Student: What is the target?

Tutor: It is bS6, a protein of the small ribosomal subunit, from a Candidatus Saccharibacteria bacterium. The site spans a sheet of strands, a neighboring loop and a helical stretch.

Student: Here is the target sequence: MNKYELAVLYHPDLEVDLDKGEMRVKKIIDDNKGKIVDTDIWGKKKLAYPINKLESAVYVFYTVELNPTVLAKIEATLNITDEVIRYLIVKIDEKEQAKIKELKETAEKKKAQQVTENTQAQEETEE

And here is the starting nanobody: QVQLVESGGGSVQAGGSLRLSCVASGDTDSINVYGWFRQAPGKEREGVAALLPKLGGAYYADSVKGRFTVSLDNAKNTVYLQMNSLKPEDTALYYCAASSSLRAFRLGVEDYAYWGQGTQVTVSA

Predicted starting complex, target first:
């Protein structure tokens, strides 16, 4: 089982009935023995270009756990799901997540060090 | 690993235009979001625009919507930020950023693993 991100662009009319679309996607994931770990509903947003003459979509981002062998089947099913106008599935990069953590820790340490040095320099100057 | 190099910054009068470029190299096939960020002196780094190269989506901060356009040349692995109708408030160090995470599209600084060194944009009144 690997972790994936699934971005789904739902038909804009689903803004008032998003549960319908989300139930369809959940069933697709469940039928392939996957699990939705997290859901992040962004809501209705404009598209950069029209899709099927639609100028907006409802954006929902999922974190899912899936066996890699079922990805093609999940994509094939999403392609014929009327509620879904676009989607993208990407594998979560554990090495990149570790790099983000390192960068955050380094930036916080450097920021704390810079504050200390500025305070010492300011005190010396005012003398 | 991914390397990002920005260029195209400079000084311009209010109402003018600049185009920033960001050349990506290394494992660029792993990139699922490009972001442009900016940081004015004494302020927090803030998101400006994001691009989903594989979905074709673009997202803009309200302060730049309608004035800035993000685009991609896949053949050159180059992301552009076209900045029109520039204002003194747009003065900042502009950064290109990249992520394999789709959630980076919401312009959260914490979702980006790769950053350029920045290019200065100065807009005079």
């Amino acid at each position: 089982m690997n972790k994936y991100e699934l971005a789904v662009l739902y038909h804009p009319d689903l803004e008032v009935d998003l549960d319908k679309g989300e139930m369809r996607v959940k069933k697709i994931i469940d039928d392939n023995k996957g699990k939705i770990v997290d859901t992040d509903i962004w809501g209705k947003k404009k598209l950069a270009y029209p899709i099927n003459k639609l100028e907006s979509a409802v954006y929902v981002f999922y974190t899912v756990e899936l066996n890699p062998t079922v990805l093609a089947k999940i994509e094939a099913t999403l392609n014929i799901t009327d509620e879904v106008i676009r989607y993208l599935i990407v594998k979560i990069d554990e090495k990149e997540q570790a790099k983000i953590k390192e960068l955050k820790e380094t930036a916080e340490k450097k920021k704390a060090q810079q504050v200390t040095e500025n305070t010492q320099a300011q005190e010396e100057t005012e003398e | 690993q991914v390397q990002l190099v920005e260029s195209g910054g400079g000084s311009v009068q209010a109402g003018g235009s600049l185009r920033l470029s960001c050349v990506a190299s290394g494992d660029t096939d792993s990139i699922n979001v490009y972001g442009w960020f900016r940081q004015a002196p004494g302020k927090e780094r803030e998101g400006v625009a994001a691009l989903l190269p594989k979905l074709g989506g673009a997202y803009y901060a309200d302060s730049v919507k309608g004035r800035f356009t993000v685009s991609l040349d896949n053949a050159k692995n180059t992301v552009y930020l076209q900045m029109n109708s520039l204002k003194p408030e747009d003065t900042a160090l502009y950064y290109c950023a990249a992520s394999s995470s789709l959630r980076a599209f919401r312009l959260g600084v914490e979702d980006y693993a790769y950053w350029g060194q920045g290019t200065q944009v100065t807009v005079s009144a």

Tutor: We number sequentially along each chain, without an antibody numbering scheme. All structures and binding effects here are computed rather than measured, so they may be mistaken.

Student: In the first trial, does p.Ser99Gly in the binder's CDR3 help or hurt?

Tutor: It is predicted to help, and becomes the working design. Binder Ser99 hydrogen-bonds to target Glu96, while glycine makes no stable contact. Binder Ser100 also loses its bonds to Glu96, so the contacts do not explain the gain.

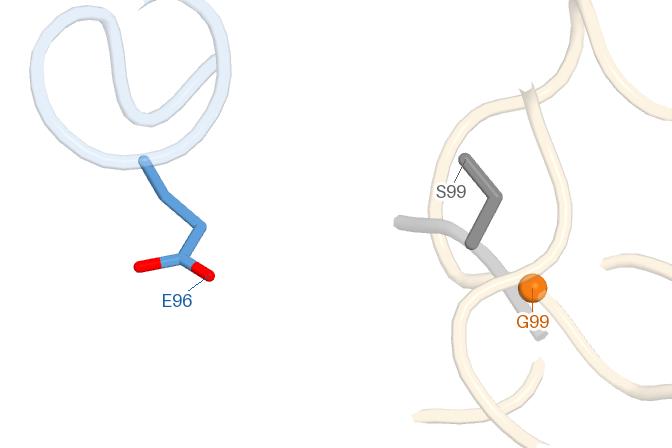
Close-up of p.Ser99Gly near target Glu96, with old side chains gray, new ones orange and target residues blue. The close-ups each come from a single predicted structure, whose polar contacts are dashed; the text counts only contacts that most of the models share.

Student: Should p.Gly56Ala/p.Gly99Ser/p.Asp111Asn be considered a downgrade from the working design?

Tutor: No, a predicted upgrade, and all three carry forward. In CDR2, Ala56 keeps glycine's backbone hydrogen bond to target Ala48 and adds packing against target Leu47, Tyr49 and Ile51. The restored Ser99 and new Asn111 in CDR3 make no lasting contact. A methyl group against that hydrophobic loop is a plausible cause, though this trial does not isolate it.

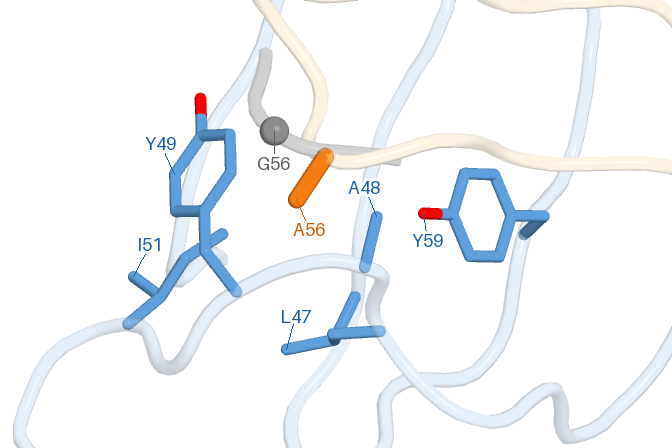
Close-up of p.Gly56Ala with target Leu47, Ala48, Tyr49, Ile51 and Tyr59.

Student: Hypothetically, would p.Pro53Arg/p.Ser101Arg make binding worse or better?

Tutor: Worse, by prediction, so we drop it. In CDR2, Pro53 makes a backbone hydrogen bond to target Tyr49, which arginine loses. In CDR3, Arg101 trades serine's hydrogen bond to target Glu5 for a salt bridge and reaches target Ile92 and Gln97. The CDR2 loss may outweigh those gains, but either mutation could be responsible.

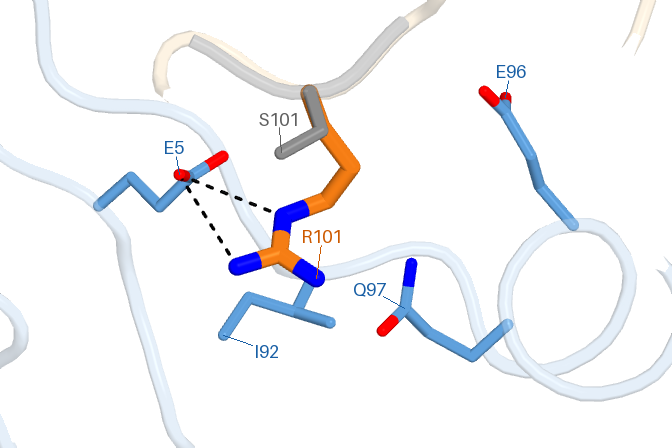
Close-up of p.Ser101Arg with target Glu5, Ile92, Glu96 and Gln97.

Student: Any binding benefit from p.Leu102Tyr?

Tutor: None. It is a predicted liability, and leucine stays. This CDR3 residue lies against target Glu5, Ala7, Phe61, Leu88 and Val90, with a backbone hydrogen bond to Glu5. Tyrosine keeps all that except the Glu5 packing. Its larger, rigid ring may fit this patch of sheet less comfortably.

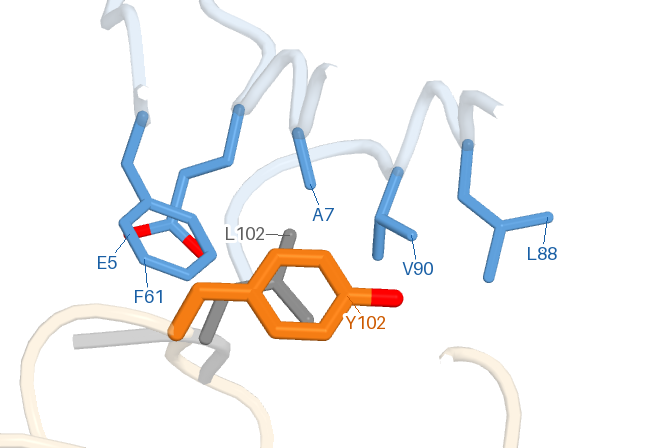
Close-up of p.Leu102Tyr with target Glu5, Ala7, Phe61, Leu88 and Val90.

Student: Does p.Leu102Asn help or hurt?

Tutor: Neither, in the prediction, so we keep leucine. Asparagine retains the backbone bond to target Glu5 but packs only against target Phe61. Since shedding so much hydrophobic contact costs little, modest size may matter more here than greasiness.

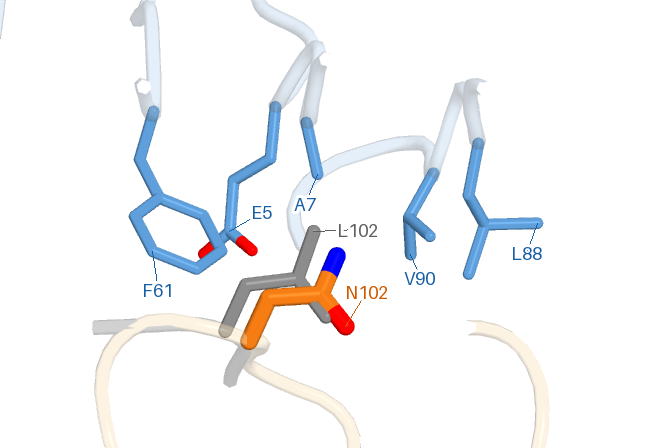
Close-up of p.Leu102Asn with target Glu5, Ala7, Phe61, Leu88 and Val90.

Student: Would you count p.Asn32Tyr as a downgrade?

Tutor: No, it is modelled as essentially a lateral move, and is not adopted. Asn32 in CDR1 only grazes target Leu88 and Val90, whereas tyrosine rests against both. A ring suits those hydrophobic residues chemically, yet the added contact brings no evident reward.

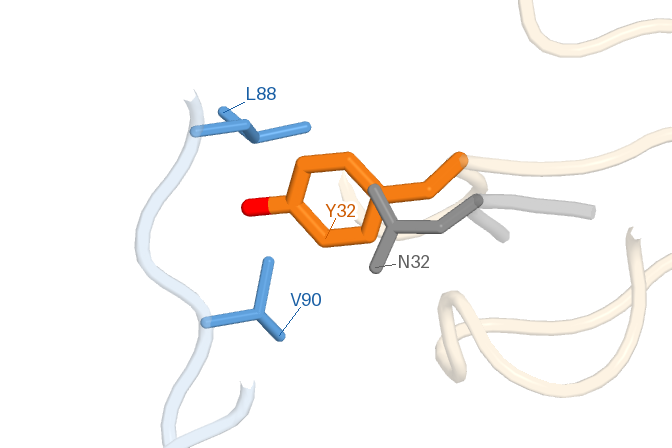
Close-up of p.Asn32Tyr with target Leu88 and Val90.

Student: Would p.Leu102Trp/p.Glu110Tyr make this a worse binder or a better one?

Tutor: Far worse, as computed, and both are discarded. Trp102 keeps target Glu5 and Phe61 but loses Ala7, Leu88 and Val90. Also in CDR3, Glu110 only brushes the target helix, while Tyr110 packs against its Leu103, Lys104 and Ala107. Excess bulk at 102 would fit the earlier tyrosine result, although Tyr110 may share the blame.

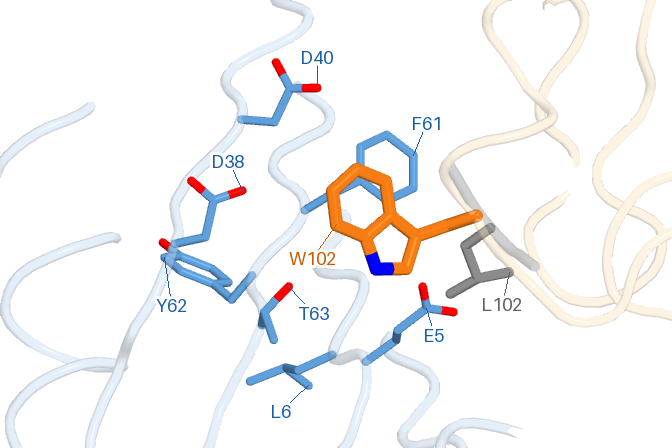
Close-up of p.Leu102Trp with target residues including Glu5, Asp40, Phe61 and Thr63.

Student: Is there any benefit from p.Leu52Glu?

Tutor: No benefit and no harm are predicted, so leucine remains. Leu52 in CDR2 leans on target Phe61, and glutamate gives that up, only skimming target Leu88. That contact seems dispensable, or perhaps new packing between binder Leu55 and target Ala7 compensates.

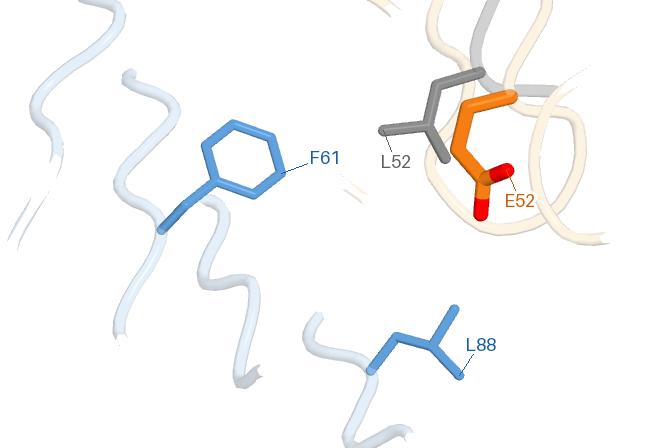
Close-up of p.Leu52Glu with target Phe61 and Leu88.

Student: Does p.Thr28Ile/p.Arg103Leu help or hurt?

Tutor: It helps in the prediction, and the pair joins the working design. Position 28 in CDR1 has no stable target contact with either side chain. In CDR3, Arg103 forms salt bridges with target Glu5 and Asp38 in the starting design, but by now only grazes Glu5, as does leucine. The contacts leave this gain unexplained.

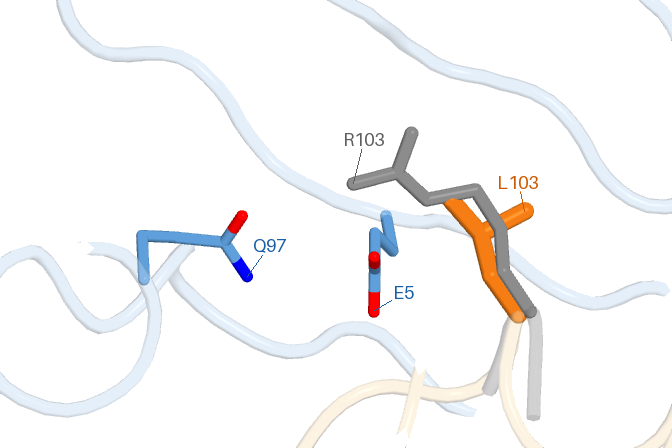
Close-up of p.Arg103Leu with target Glu5 and Gln97.

Student: Should we regard p.Ala56Ile/p.Tyr114Gln as a downgrade?

Tutor: Yes, a large predicted downgrade, and we leave it behind. Ile56 still bonds to target Ala48 but loses alanine's packing on target Leu47 and backbone bond to target Tyr59. Nearby, binder Pro53 and Lys54 lose their backbone bonds to target Tyr49 and Arg86, suggesting that the branched side chain displaces CDR2. However, Gln114 in CDR3 also gives up tyrosine's packing on target Lys99, so the causes are entangled.

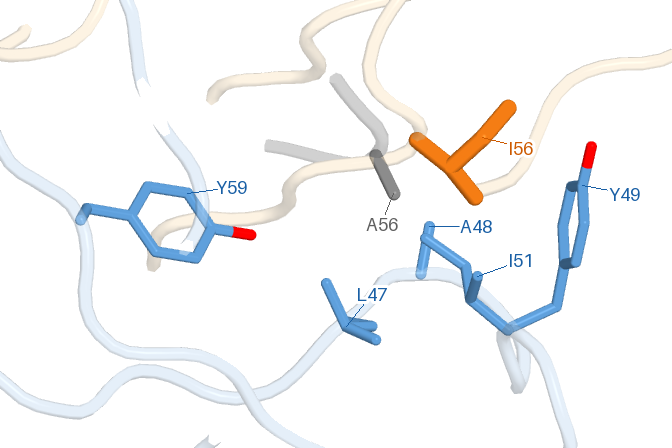
Close-up of p.Ala56Ile with target Leu47, Ala48, Tyr49, Ile51 and Tyr59.

Student: Suppose we take p.Asp29Phe/p.Ala56Gly/p.Asn111Asp. Worse or better?

Tutor: Much worse, by prediction, so none is kept. Position 29 in CDR1 has no firm contact either way, and 111 only brushes target Ile100 before and after. Gly56 retains just the bond to target Ala48, and the backbone bonds from binder Pro53 and Lys54 disappear again. Alanine's methyl may help seat the whole loop, though the other mutations could contribute.

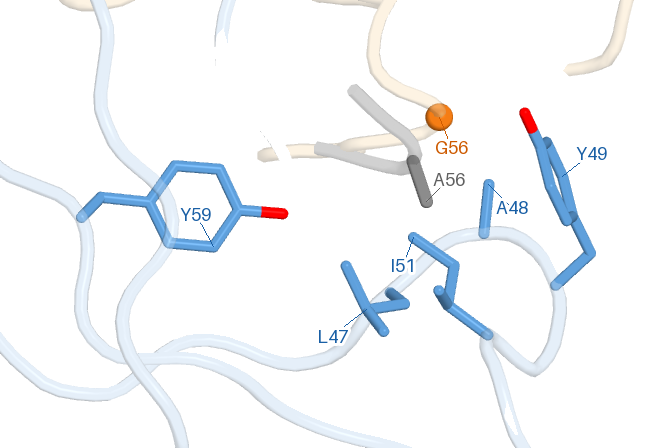
Close-up of p.Ala56Gly with target Leu47, Ala48, Tyr49, Ile51 and Tyr59.

Student: Does p.Gly108Glu/p.Val109Pro offer any binding benefit?

Tutor: No predicted benefit, and no harm, so the working design stands. Neither CDR3 position holds a contact with the target before or after, which probably explains why a new charge and a proline are tolerated.

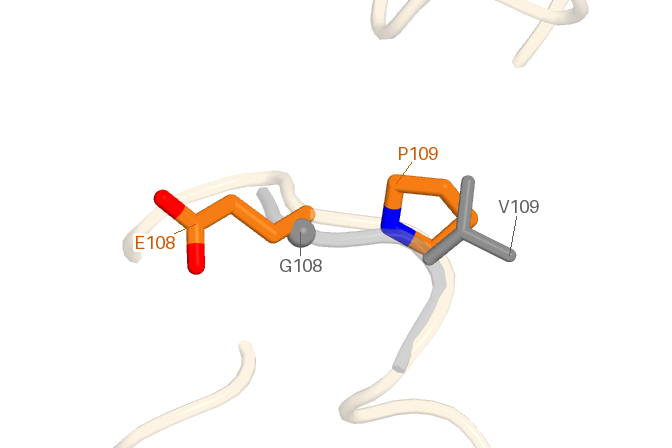
Close-up of p.Gly108Glu/p.Val109Pro, with no target residue near enough to draw.

Student: Does p.Leu55Ala/p.Ser99Gly/p.Ser101Gly help or hurt?

Tutor: It is expected to hurt, and is not carried forward. Leu55 in CDR2 packs against target Leu9, Arg86, Tyr87 and Leu88, while alanine reaches only Arg86 and Leu88 and loses a backbone bond to target Tyr59. The glycines remove serine hydrogen bonds to target Glu96 and Glu5, the former present again in the working design. Since p.Ser99Gly alone is favorable in the first trial, the other losses are likelier culprits, though the background differs.

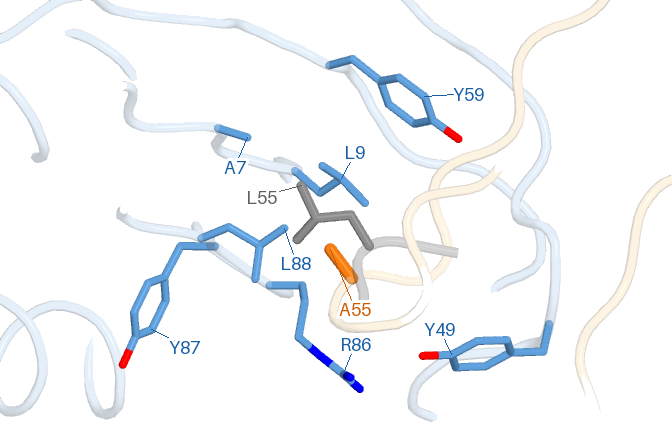
Close-up of p.Leu55Ala with target residues including Leu9, Tyr59, Arg86, Tyr87 and Leu88.

Student: Is p.Pro53Leu a downgrade from the working design?

Tutor: Yes, a computed downgrade, so proline stays. Leucine loses the backbone bond to target Tyr49 and scarcely touches that residue. Arginine loses the same bond, which suggests that proline's rigid ring holds CDR2 in the shape needed to make it.

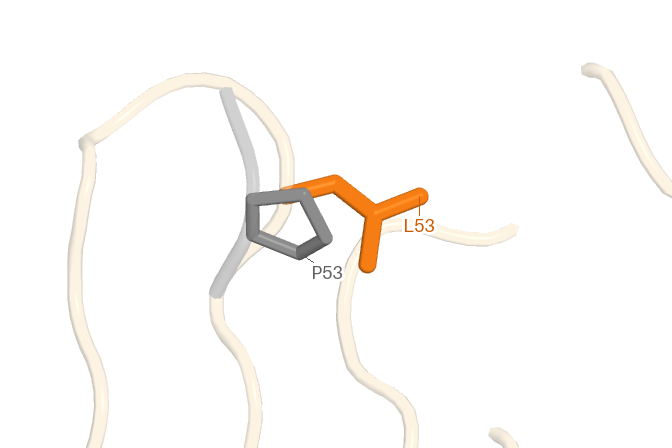
Close-up of p.Pro53Leu, with no target residue near enough to draw.

Student: Hypothetically, would p.Ala56Phe make binding worse or better?

Tutor: Worse, as modelled, and alanine is retained. Phenylalanine keeps target Ala48, Tyr49 and Ile51 and reaches Arg86, but loses Leu47 and the backbone bond to target Tyr59. Binder Pro53 also loses its bond to Tyr49. This lone mutation, alongside the isoleucine and glycine variants, suggests room for a methyl group and little more.

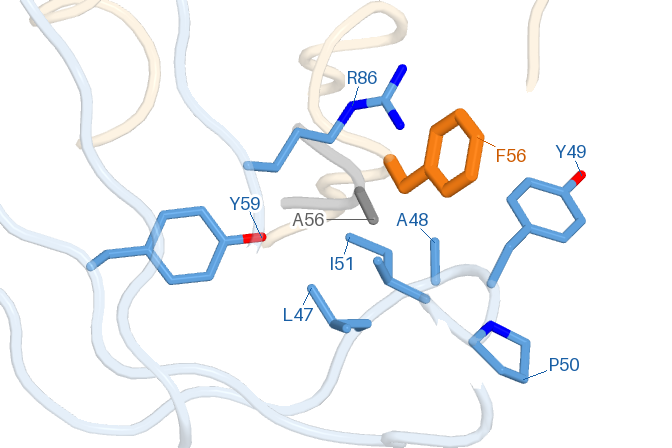
Close-up of p.Ala56Phe with target residues including Leu47, Ala48, Tyr49, Ile51, Tyr59 and Arg86.

Student: Which design is best overall?

Tutor: The one carrying p.Thr28Ile/p.Gly56Ala/p.Arg103Leu/p.Asp111Asn. It is predicted to bind far better than the start, with a confidently modelled interface.

Its sequence is: QVQLVESGGGSVQAGGSLRLSCVASGDIDSINVYGWFRQAPGKEREGVAALLPKLAGAYYADSVKGRFTVSLDNAKNTVYLQMNSLKPEDTALYYCAASSSLLAFRLGVENYAYWGQGTQVTVSA

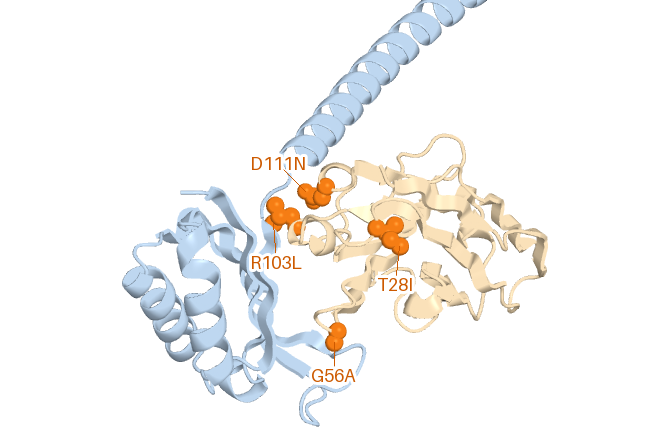
The whole final complex, with the target pale blue, the binder pale orange and side chains that differ from the start as orange spheres.

Student: So what does this target want from a binder?

Tutor: The predictions favor a closely seated CDR2: rigid proline at 53, small alanine at 56 against the target's Leu47 to Ile51 loop, and probably leucine at 55 against target Leu9 and Leu88. In CDR3, they favor a modest side chain at 102, leucine or asparagine, with its backbone bonded to target Glu5.

The best model also has binder serines 99 to 101 bonding to target Glu96 and Glu5, and binder Tyr114 resting on target Lys99, though none is shown to be essential. Binder Tyr59, Phe105 and Arg106 gather around target Trp42, with Arg106 pairing with target Asp40, but these positions are untested.

The predictions argue against replacing Pro53, placing large rings at 56 or 102, and probably returning 56 to glycine. They favor preserving CDR2's backbone hydrogen bonds over simply adding contacts.